A binder for this site on orotate phosphoribosyltransferase has to recognize a largely polar surface. Loops rich in serine, threonine and glycine expose hydroxyls and backbone groups, with charged side chains and a few leucines around them. Polar groups pay a price for leaving water, so the chemical problem is to give them well-placed partners while covering the available nonpolar surface.

Target sequence: MNTEDVLAVFREAGAILEGHFILTSGLRSPVFLQKARVFMHADKTEKLCKALAEKIQAADLGPIDYVVGPAIGGLIPSYETSRHLRVPSVWVERENGVFRLRRFDVPKGARVVIVEDIVTTGLSIRETIDCMKDLGIEVVAAACIVDRSAGKADVGTKLIALAEYEVPAYPADKLPPELAAIPAVKPGSRNI

Starting sequence of the 64-residue minibinder: RRRRDRPMTLEELAEYLEDVGGTDLRGLTVEELRILARALGPVPDVETTPPRELARLIRAAVAQ

Computed backbone of the complex, before any changes:
């Protein structure tokens, strides 16, 4: 499964919106990935996460004890990927901005793969790695369905991406002319 | 438990805010609030504006 195949699945789900989007930070983008529209479909999720699991296995990482998903976006992809790896999945969630492994007792020295839906800057994966490090858990790799940085993000470990799809973001005062010509909208206003 | 050694970039702030629900600013440092406030529109005296006022201005700009 290549990048074009993954993007076809996203388009089929209506998850790729094109226009002029105002992100919560004030940054502007010509594309918005509505990834929840993909993962609401079990058949699409199975297809993508089976392919990701195969890519993880092909990386020859040694034993994997758990898959770790950062909530909320990573919950479904990490669970489904773990099903194909035949290992348990757990998740981290933010409390006052800091990721915690609140609901699970994962042994020190466990070897884990972090699975995310979309990588943008690598921030969430880096902060998940920090959480795992504090607990004595070994992160052997990270994985994602779509890397929006086209391999430029530093996630703090090896990144296994099923697809690479660069999605630019611009300051409001530095828009490309093509983007500036399109009326800006907030993507969340339609999907309450 | 650990905080970052330096402020998030504006791109990292965008990712963070998408994750925490857009207006949950509790995890941000004062400098991160300043970075975000500048990006959302000119704020007079950003360096002297109290953090609570920066947060209020950011939420107002996001809410439209």
């Amino acid at each position: 499964m290549n990048t074009e195949d993954v993007l076809a699945v996203f388009r089929e789900a209506g998850a790729i919106l094109e226009g002029h989007f105002i992100l919560t930070s004030g940054l502007r983008s010509p594309v918005f990935l509505q990834k929840a529209r993909v993962f609401m479909h079990a058949d699409k999720t199975e297809k993508l996460c089976k392919a990701l699991a195969e890519k993880i296995q092909a990386a020859d990482l040694g034993p994997i004890d758990y898959v770790v998903g950062p909530a909320i976006g990573g919950l479904i992809p990490s669970y489904e990927t773990s099903r194909h790896l035949r290992v348990p999945s757990v998740w981290v969630e933010r409390e006052n901005g800091v990721f915690r492994l609140r609901r699970f007792d994962v042994p020190k020295g466990a070897r884990v793969v972090i699975v995310e839906d979309i990588v943008t800057t690598g921030l969430s994966i880096r902060e998940t790695i920090d959480c795992m490090k504090d607990l004595g858990i070994e992160v052997v790799a990270a994985a994602c369905i779509v890397d929006r940085s086209a391999g430029k993000a530093d996630v703090g470990t090896k990144l296994i991406a099923l697809a690479e799809y660069e999605v630019p973001a611009y300051p409001a005062d530095k828009l490309p002319p093509e983007l500036a010509a399109i009326p800006a909208v907030k993507p969340g206003s339609r999907n309450i | 438990r650990r905080r970052r050694d330096r402020p998030m970039t504006l791109e990292e702030l965008a990712e963070y805010l998408e994750d925490v629900g857009g207006t949950d600013l509790r995890g941000l440092t004062v400098e991160e609030l300043r970075i975000l406030a500048r990006a959302l529109g000119p704020v007079p005296d950003v360096e002297t504006t109290p953090p609570r006022e920066l947060a209020r201005l950011i939420r107002a700009a996001v809410a439209q």

The binder had three helices, with the first supplying most of the contacts, and served as the initial baseline. Every structure, gain, loss and neutral result described here was computed, not measured.

## Variant 1: V62Y

Binder V62, in the third helix, rested against target T24 and made a backbone hydrogen bond to target K186. With tyrosine there, the design was predicted to bind more tightly, and it became the baseline.

Y62 kept both interactions and added a hydrogen bond to the backbone of T24. Binder L10 and A14 also settled against the target's T24–S25 loop, while L36 and L40 eased away from S25. Tyrosine probably suited this polar loop because it combines a broad packing surface with a hydroxyl.

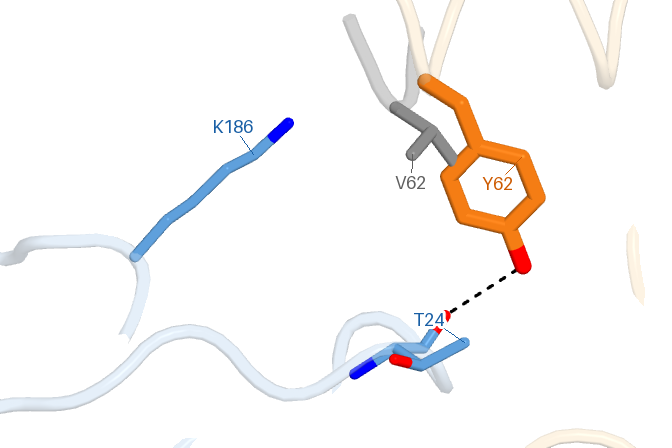
V62Y is shown beside target T24 and K186, with the old side chain gray, the new one orange and target residues blue, as in all the close-ups. The close-ups each come from a single predicted structure, whose polar contacts are dashed; the text goes by what most predictions agree on, which may be fewer bonds.

## Variant 2: R4L

In the baseline, R4 in the binder's N-terminal loop only grazed target E127. Changing it to leucine was predicted to impair binding, so arginine stayed.

L4 merely brushed target R126, and the backbone hydrogen bond from binder Y62 to K186 disappeared. Even a loosely placed positive charge may have been useful near E127, an attraction that leucine cannot supply.

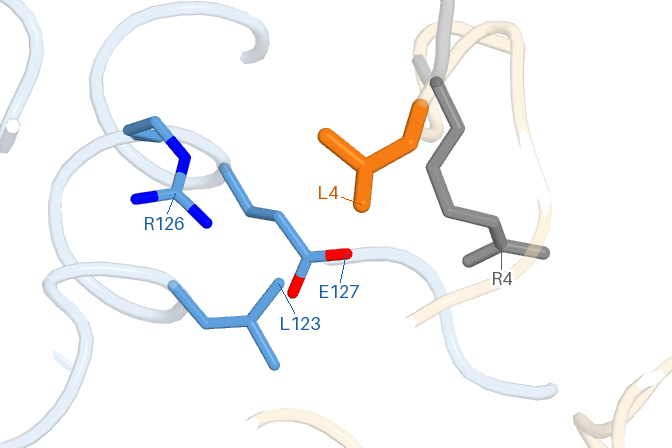
R4L is shown with target L123, R126 and E127.

## Variant 3: L40G

Binder L40, in the second helix, lay at the fringe of target T24, S25 and G26. The glycine variant was less likely to bind, by the model, and was set aside.

G40 had no persistent target contact. Binder A14 lost its packing on S25, and binder E18 lost its packing and hydrogen bond with T24. The leucine may have braced the helices that face this loop, a role poorly served by a flexible residue with no side chain.

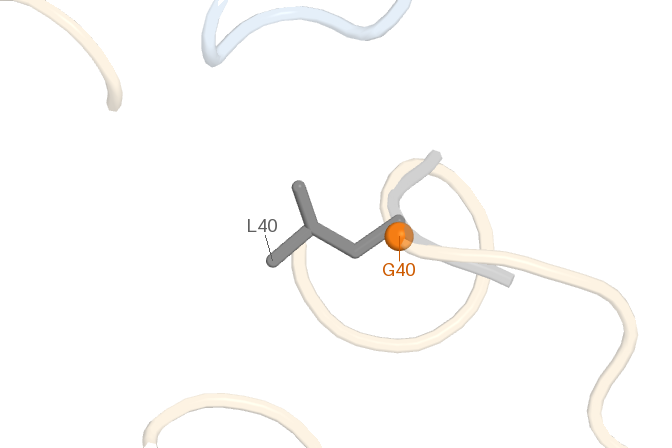
L40G is shown with the old binder superimposed on the new pose and no target residue near enough to draw.

## Variant 4: Y62S

Binder Y62, which packed on target T24 and hydrogen-bonded to its backbone and to K186, was replaced by serine. This design was predicted to bind much more weakly, and tyrosine was retained.

S62 only skimmed K186, and binder E18 also let go of T24. A hydroxyl alone was apparently insufficient without the ring that carried it to the loop and provided packing.

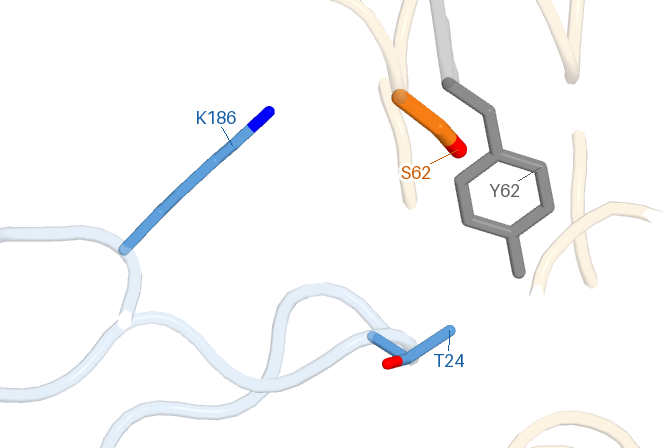
Y62S is shown with target T24 and K186.

## Variant 5: E12N/E15T/Q64W

Binder E12 lay against target T121 and L123 and formed a salt bridge with R126. E15 hydrogen-bonded to target T121 and S124, close to the like charge of E116, while the terminal Q64 scarcely reached K186. Together, the three mutations were predicted to impair binding severely and were discarded.

The model could not place the variant reliably, so no new contacts could be read. Removing both carboxylates from the first helix was a plausible cause, although no single mutation could be blamed.

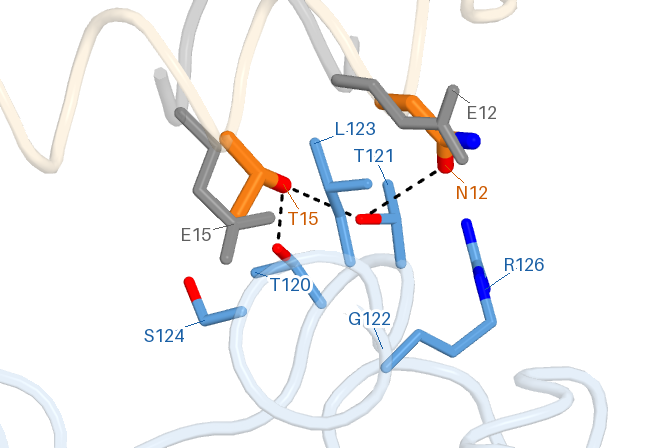
E15T and E12N are shown with target T120, T121, G122, L123, S124 and R126.

## Variant 6: G22R

Binder G22, in the loop after the first helix, had no lasting contact with the target. Arginine at this position was predicted to improve binding, and the new baseline carried both V62Y and G22R.

R22 packed against target T24 and hydrogen-bonded to it. Its long side chain, ending in hydrogen-bond donors, probably bridged a gap that glycine had left empty.

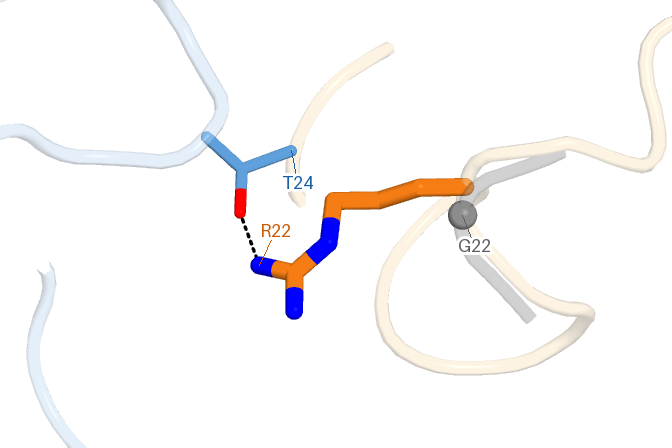
G22R is shown with target T24.

## Variant 7: R52E

R52, in the binder's third helix, made no regular contact with the target. Reversing its charge left predicted binding about the same, and the baseline stood.

E52 was likewise out of contact, which may explain why either charge was tolerated. Binder D19 stopped packing on target R94, at no evident cost.

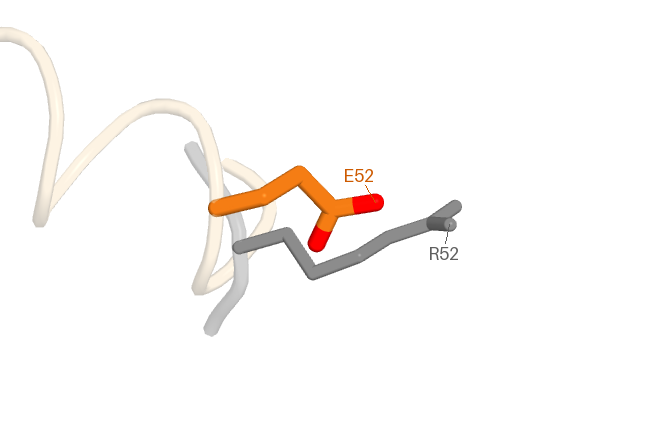
R52E is shown with no target residue close enough to draw.

## Variant 8: E11Y

Binder E11, in the first helix, leaned on target L27. By the model, the tyrosine variant was far less likely to bind, and it was not kept.

Y11 still touched L27, and it also packed on target A169 and hydrogen-bonded to that residue's backbone. Binder E15 and L17 gained packing on L123 and T24, respectively, while D19 lost its packing on R94. These contacts did not explain the result, a reminder that a larger contact surface need not be a better one.

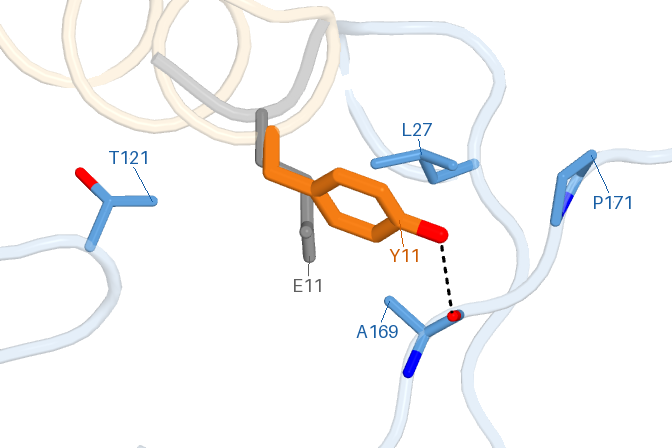
E11Y is shown with target L27, T121, A169 and P171.

## Variant 9: L40D

Binder L40, still in only glancing contact with target T24, S25 and G26, was changed to aspartate. The mutation was predicted to impair binding greatly, and leucine remained.

D40 found no stable partner on the target. Binder E18 again lost its hold on T24, while D19 traded packing on R94 for a hydrogen bond to the backbone of target I72. Glycine and aspartate both lack leucine's hydrophobic bulk and favor helices less, so both results were consistent with a structural role for L40.

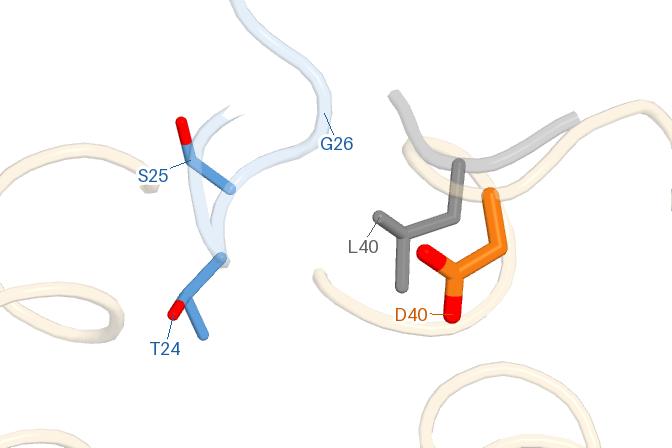
L40D is shown with target T24, S25 and G26.

## Variant 10: R1K/R4N/D19I

Binder R1 sat near the like charge of target R100, R4 lightly touched E127, and D19 packed and formed a salt bridge with R94. The triple variant was predicted to bind far more weakly and was dropped.

No dependable binding arrangement emerged. Isoleucine could not replace the charge pairing of D19, and asparagine removed the positive charge near E127. Either may have mattered, but their effects could not be separated from each other or from R1K.

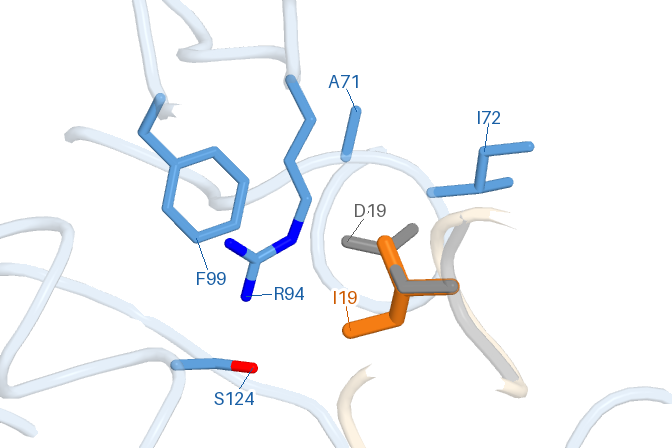
D19I is shown with target A71, I72, R94, F99 and S124, with the variant superimposed on the earlier design's pose.

## Variant 11: Y62V

This mutation restored the starting valine in place of binder Y62, with its contacts to target T24 and K186, in a design that now contained R22. The model rated the variant much less likely to bind, so the baseline was unchanged.

V62 held no steady contact with the target, although binder L17 gained packing on T24. As with serine, the shorter side chain seemed unable to match tyrosine's reach, and R22 evidently did not compensate.

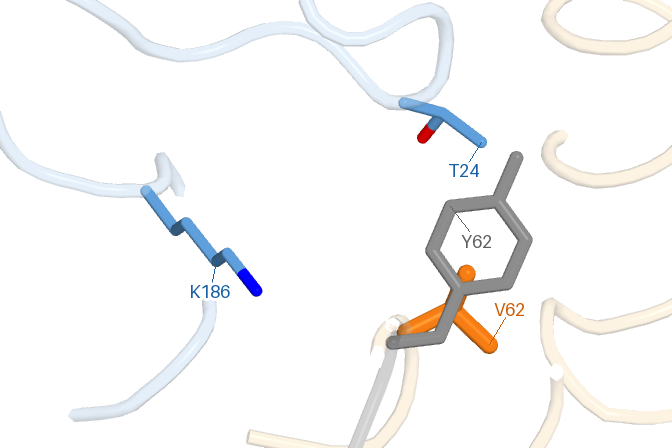
Y62V is shown with target T24 and K186.

## Variant 12: V20W

Binder V20, late in the first helix, packed against target R94. Tryptophan was predicted to weaken binding sharply and was not adopted.

W20 still lay on R94, while neighboring D19 lost its packing there and gained a hydrogen bond to target S124. Indole rings often stack well on arginine, but here the extra bulk may have disturbed the seating of the helix. The contacts alone did not account for so large an effect.

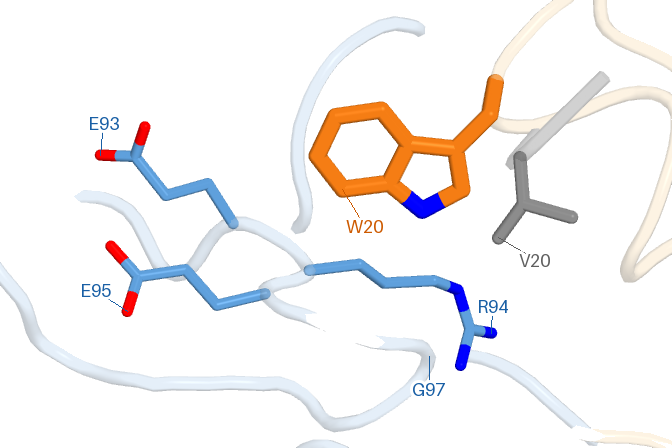
V20W is shown with target E93, R94, E95 and G97.

## Variant 13: P42V

P42, in the loop between the binder's second and third helices, had no consistent target contact. Predicted binding was essentially unchanged with valine, and proline was left in place.

V42 did not engage the target either, suggesting that the interface had little need of proline's rigidity here.

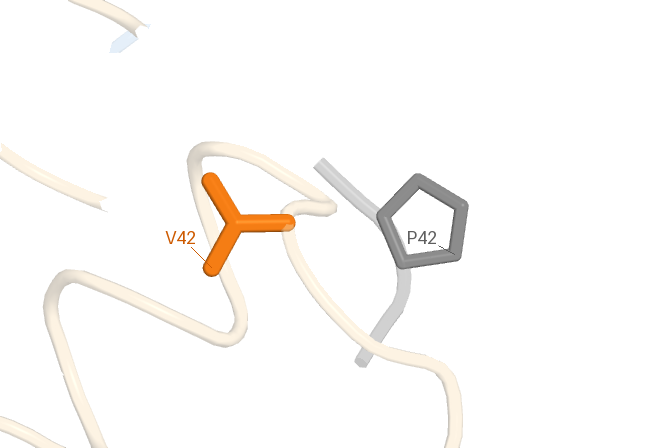
P42V is shown with the old binder superimposed on the new pose and no target residue within drawing range.

## Variant 14: E15S

Binder E15 hydrogen-bonded to target T120, T121 and S124, including the backbone of the last two, despite lying near E116. The serine variant was predicted to bind more weakly, so glutamate was preserved.

S15 barely reached T120 and T121, and the hydrogen-bond network was gone. A carboxylate can accept bonds from several hydroxyls and backbone amides at once, which probably outweighed any repulsion from E116. This also fitted the outcome of the earlier combination containing E15T.

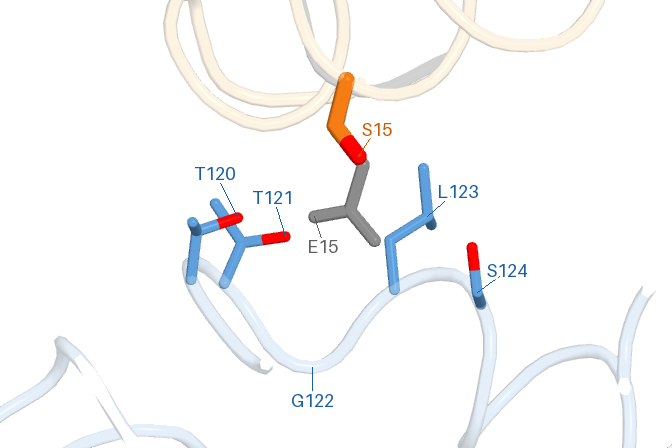
E15S is shown with target T120, T121, G122, L123 and S124.

## Variant 15: V43A

Binder V43, next to P42 in the same loop, formed no sustained contact with the target. Trimming it to alanine made no appreciable difference to predicted binding, and the baseline was kept.

A43 also stayed clear of the interface, the likely reason it was tolerated. New packing between binder R2 and target V98 brought no apparent benefit.

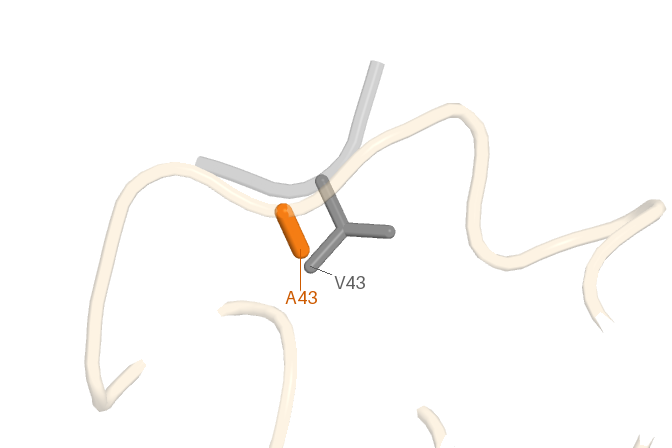
V43A is shown with no target residue nearby to draw.

## Variant 16: Y16E

Binder Y16, in the first helix, covered target R94 and G97. With glutamate instead, the design was far less likely to bind, by the model, and was rejected.

The variant could not be positioned on the target with confidence. Although glutamate might in principle pair with R94, this patch seemed to favor a flat ring that could lie over the arginine and the exposed backbone of the glycine.

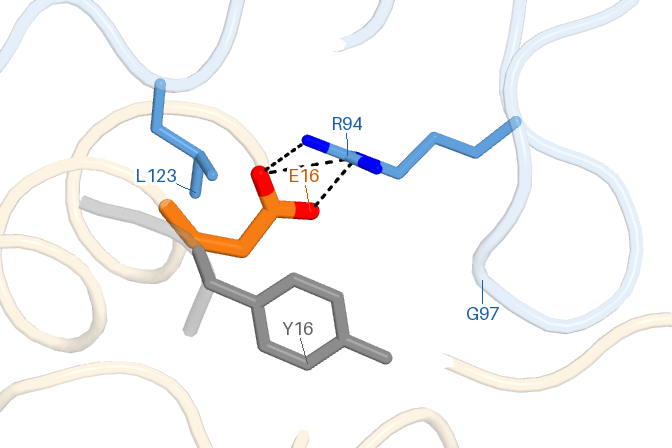
Y16E is shown with target R94, G97 and L123.

## Variant 17: L13V/A39S/R52E

Binder L13 and R52 had no steady target contacts, while A39, in the second helix, just touched target S25 and G26. The combination was predicted to bind more tightly, and all three mutations entered the baseline.

S39 hydrogen-bonded to the backbone of S25, and binder L36 regained its packing on that residue. V13 and E52 remained out of contact, and binder R4 came near the like charge of R94. The serine offered a plausible explanation, and R52E alone had been neutral, but neither A39S nor L13V was tried separately, so the gain belonged to the set.

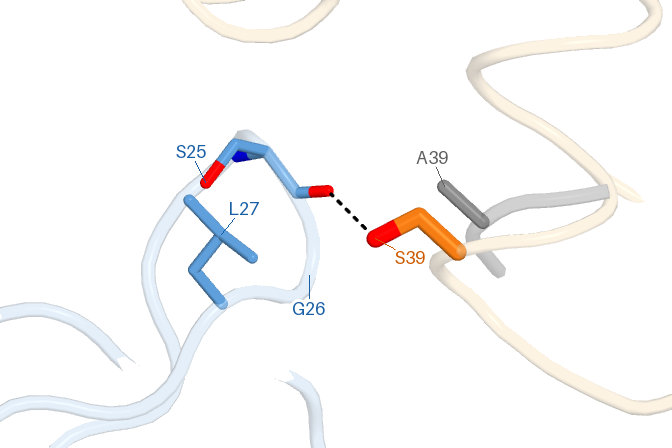
A39S is shown with target S25, G26 and L27.

## The final design and the target's preferences

The best design overall carried L13V/G22R/A39S/R52E/V62Y. It had a confidently modelled interface and was predicted to bind much more tightly than the starting design.

Final sequence: RRRRDRPMTLEEVAEYLEDVGRTDLRGLTVEELRILARSLGPVPDVETTPPEELARLIRAAYAQ

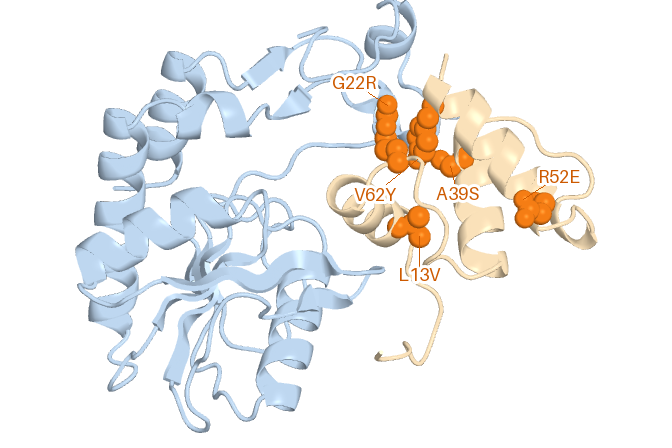
The final complex is shown with the target pale blue, the binder pale orange and the side chains that differ from the start as orange spheres.

The predictions favored a first helix that presented glutamate at binder position 15 to the hydroxyls and backbone around target T121 and S124, and an aromatic ring at 16 to R94 and G97. Binder E12 and D19 paired with R126 and R94, although they were mutated only in combinations. Binder M8 and L10 provided nonpolar cover for L123 and L27.

At the target's T24–S25 loop, the model preferred side chains that could both pack and hydrogen-bond, notably tyrosine at binder position 62 and arginine at 22. Serine at 39 was compatible with this loop, though its own contribution remained uncertain. Leucine at 40 and arginine at 4 were worth retaining even where their direct contacts were light.

The changes to avoid, by these predictions, were shortening the side chains at 15 or 62, replacing the ring at 16 with an acid, putting glycine or aspartate at 40, and introducing bulky aromatics at 11 or 20. Positions 42, 43 and 52, which lacked steady target contact, tolerated the substitutions tried.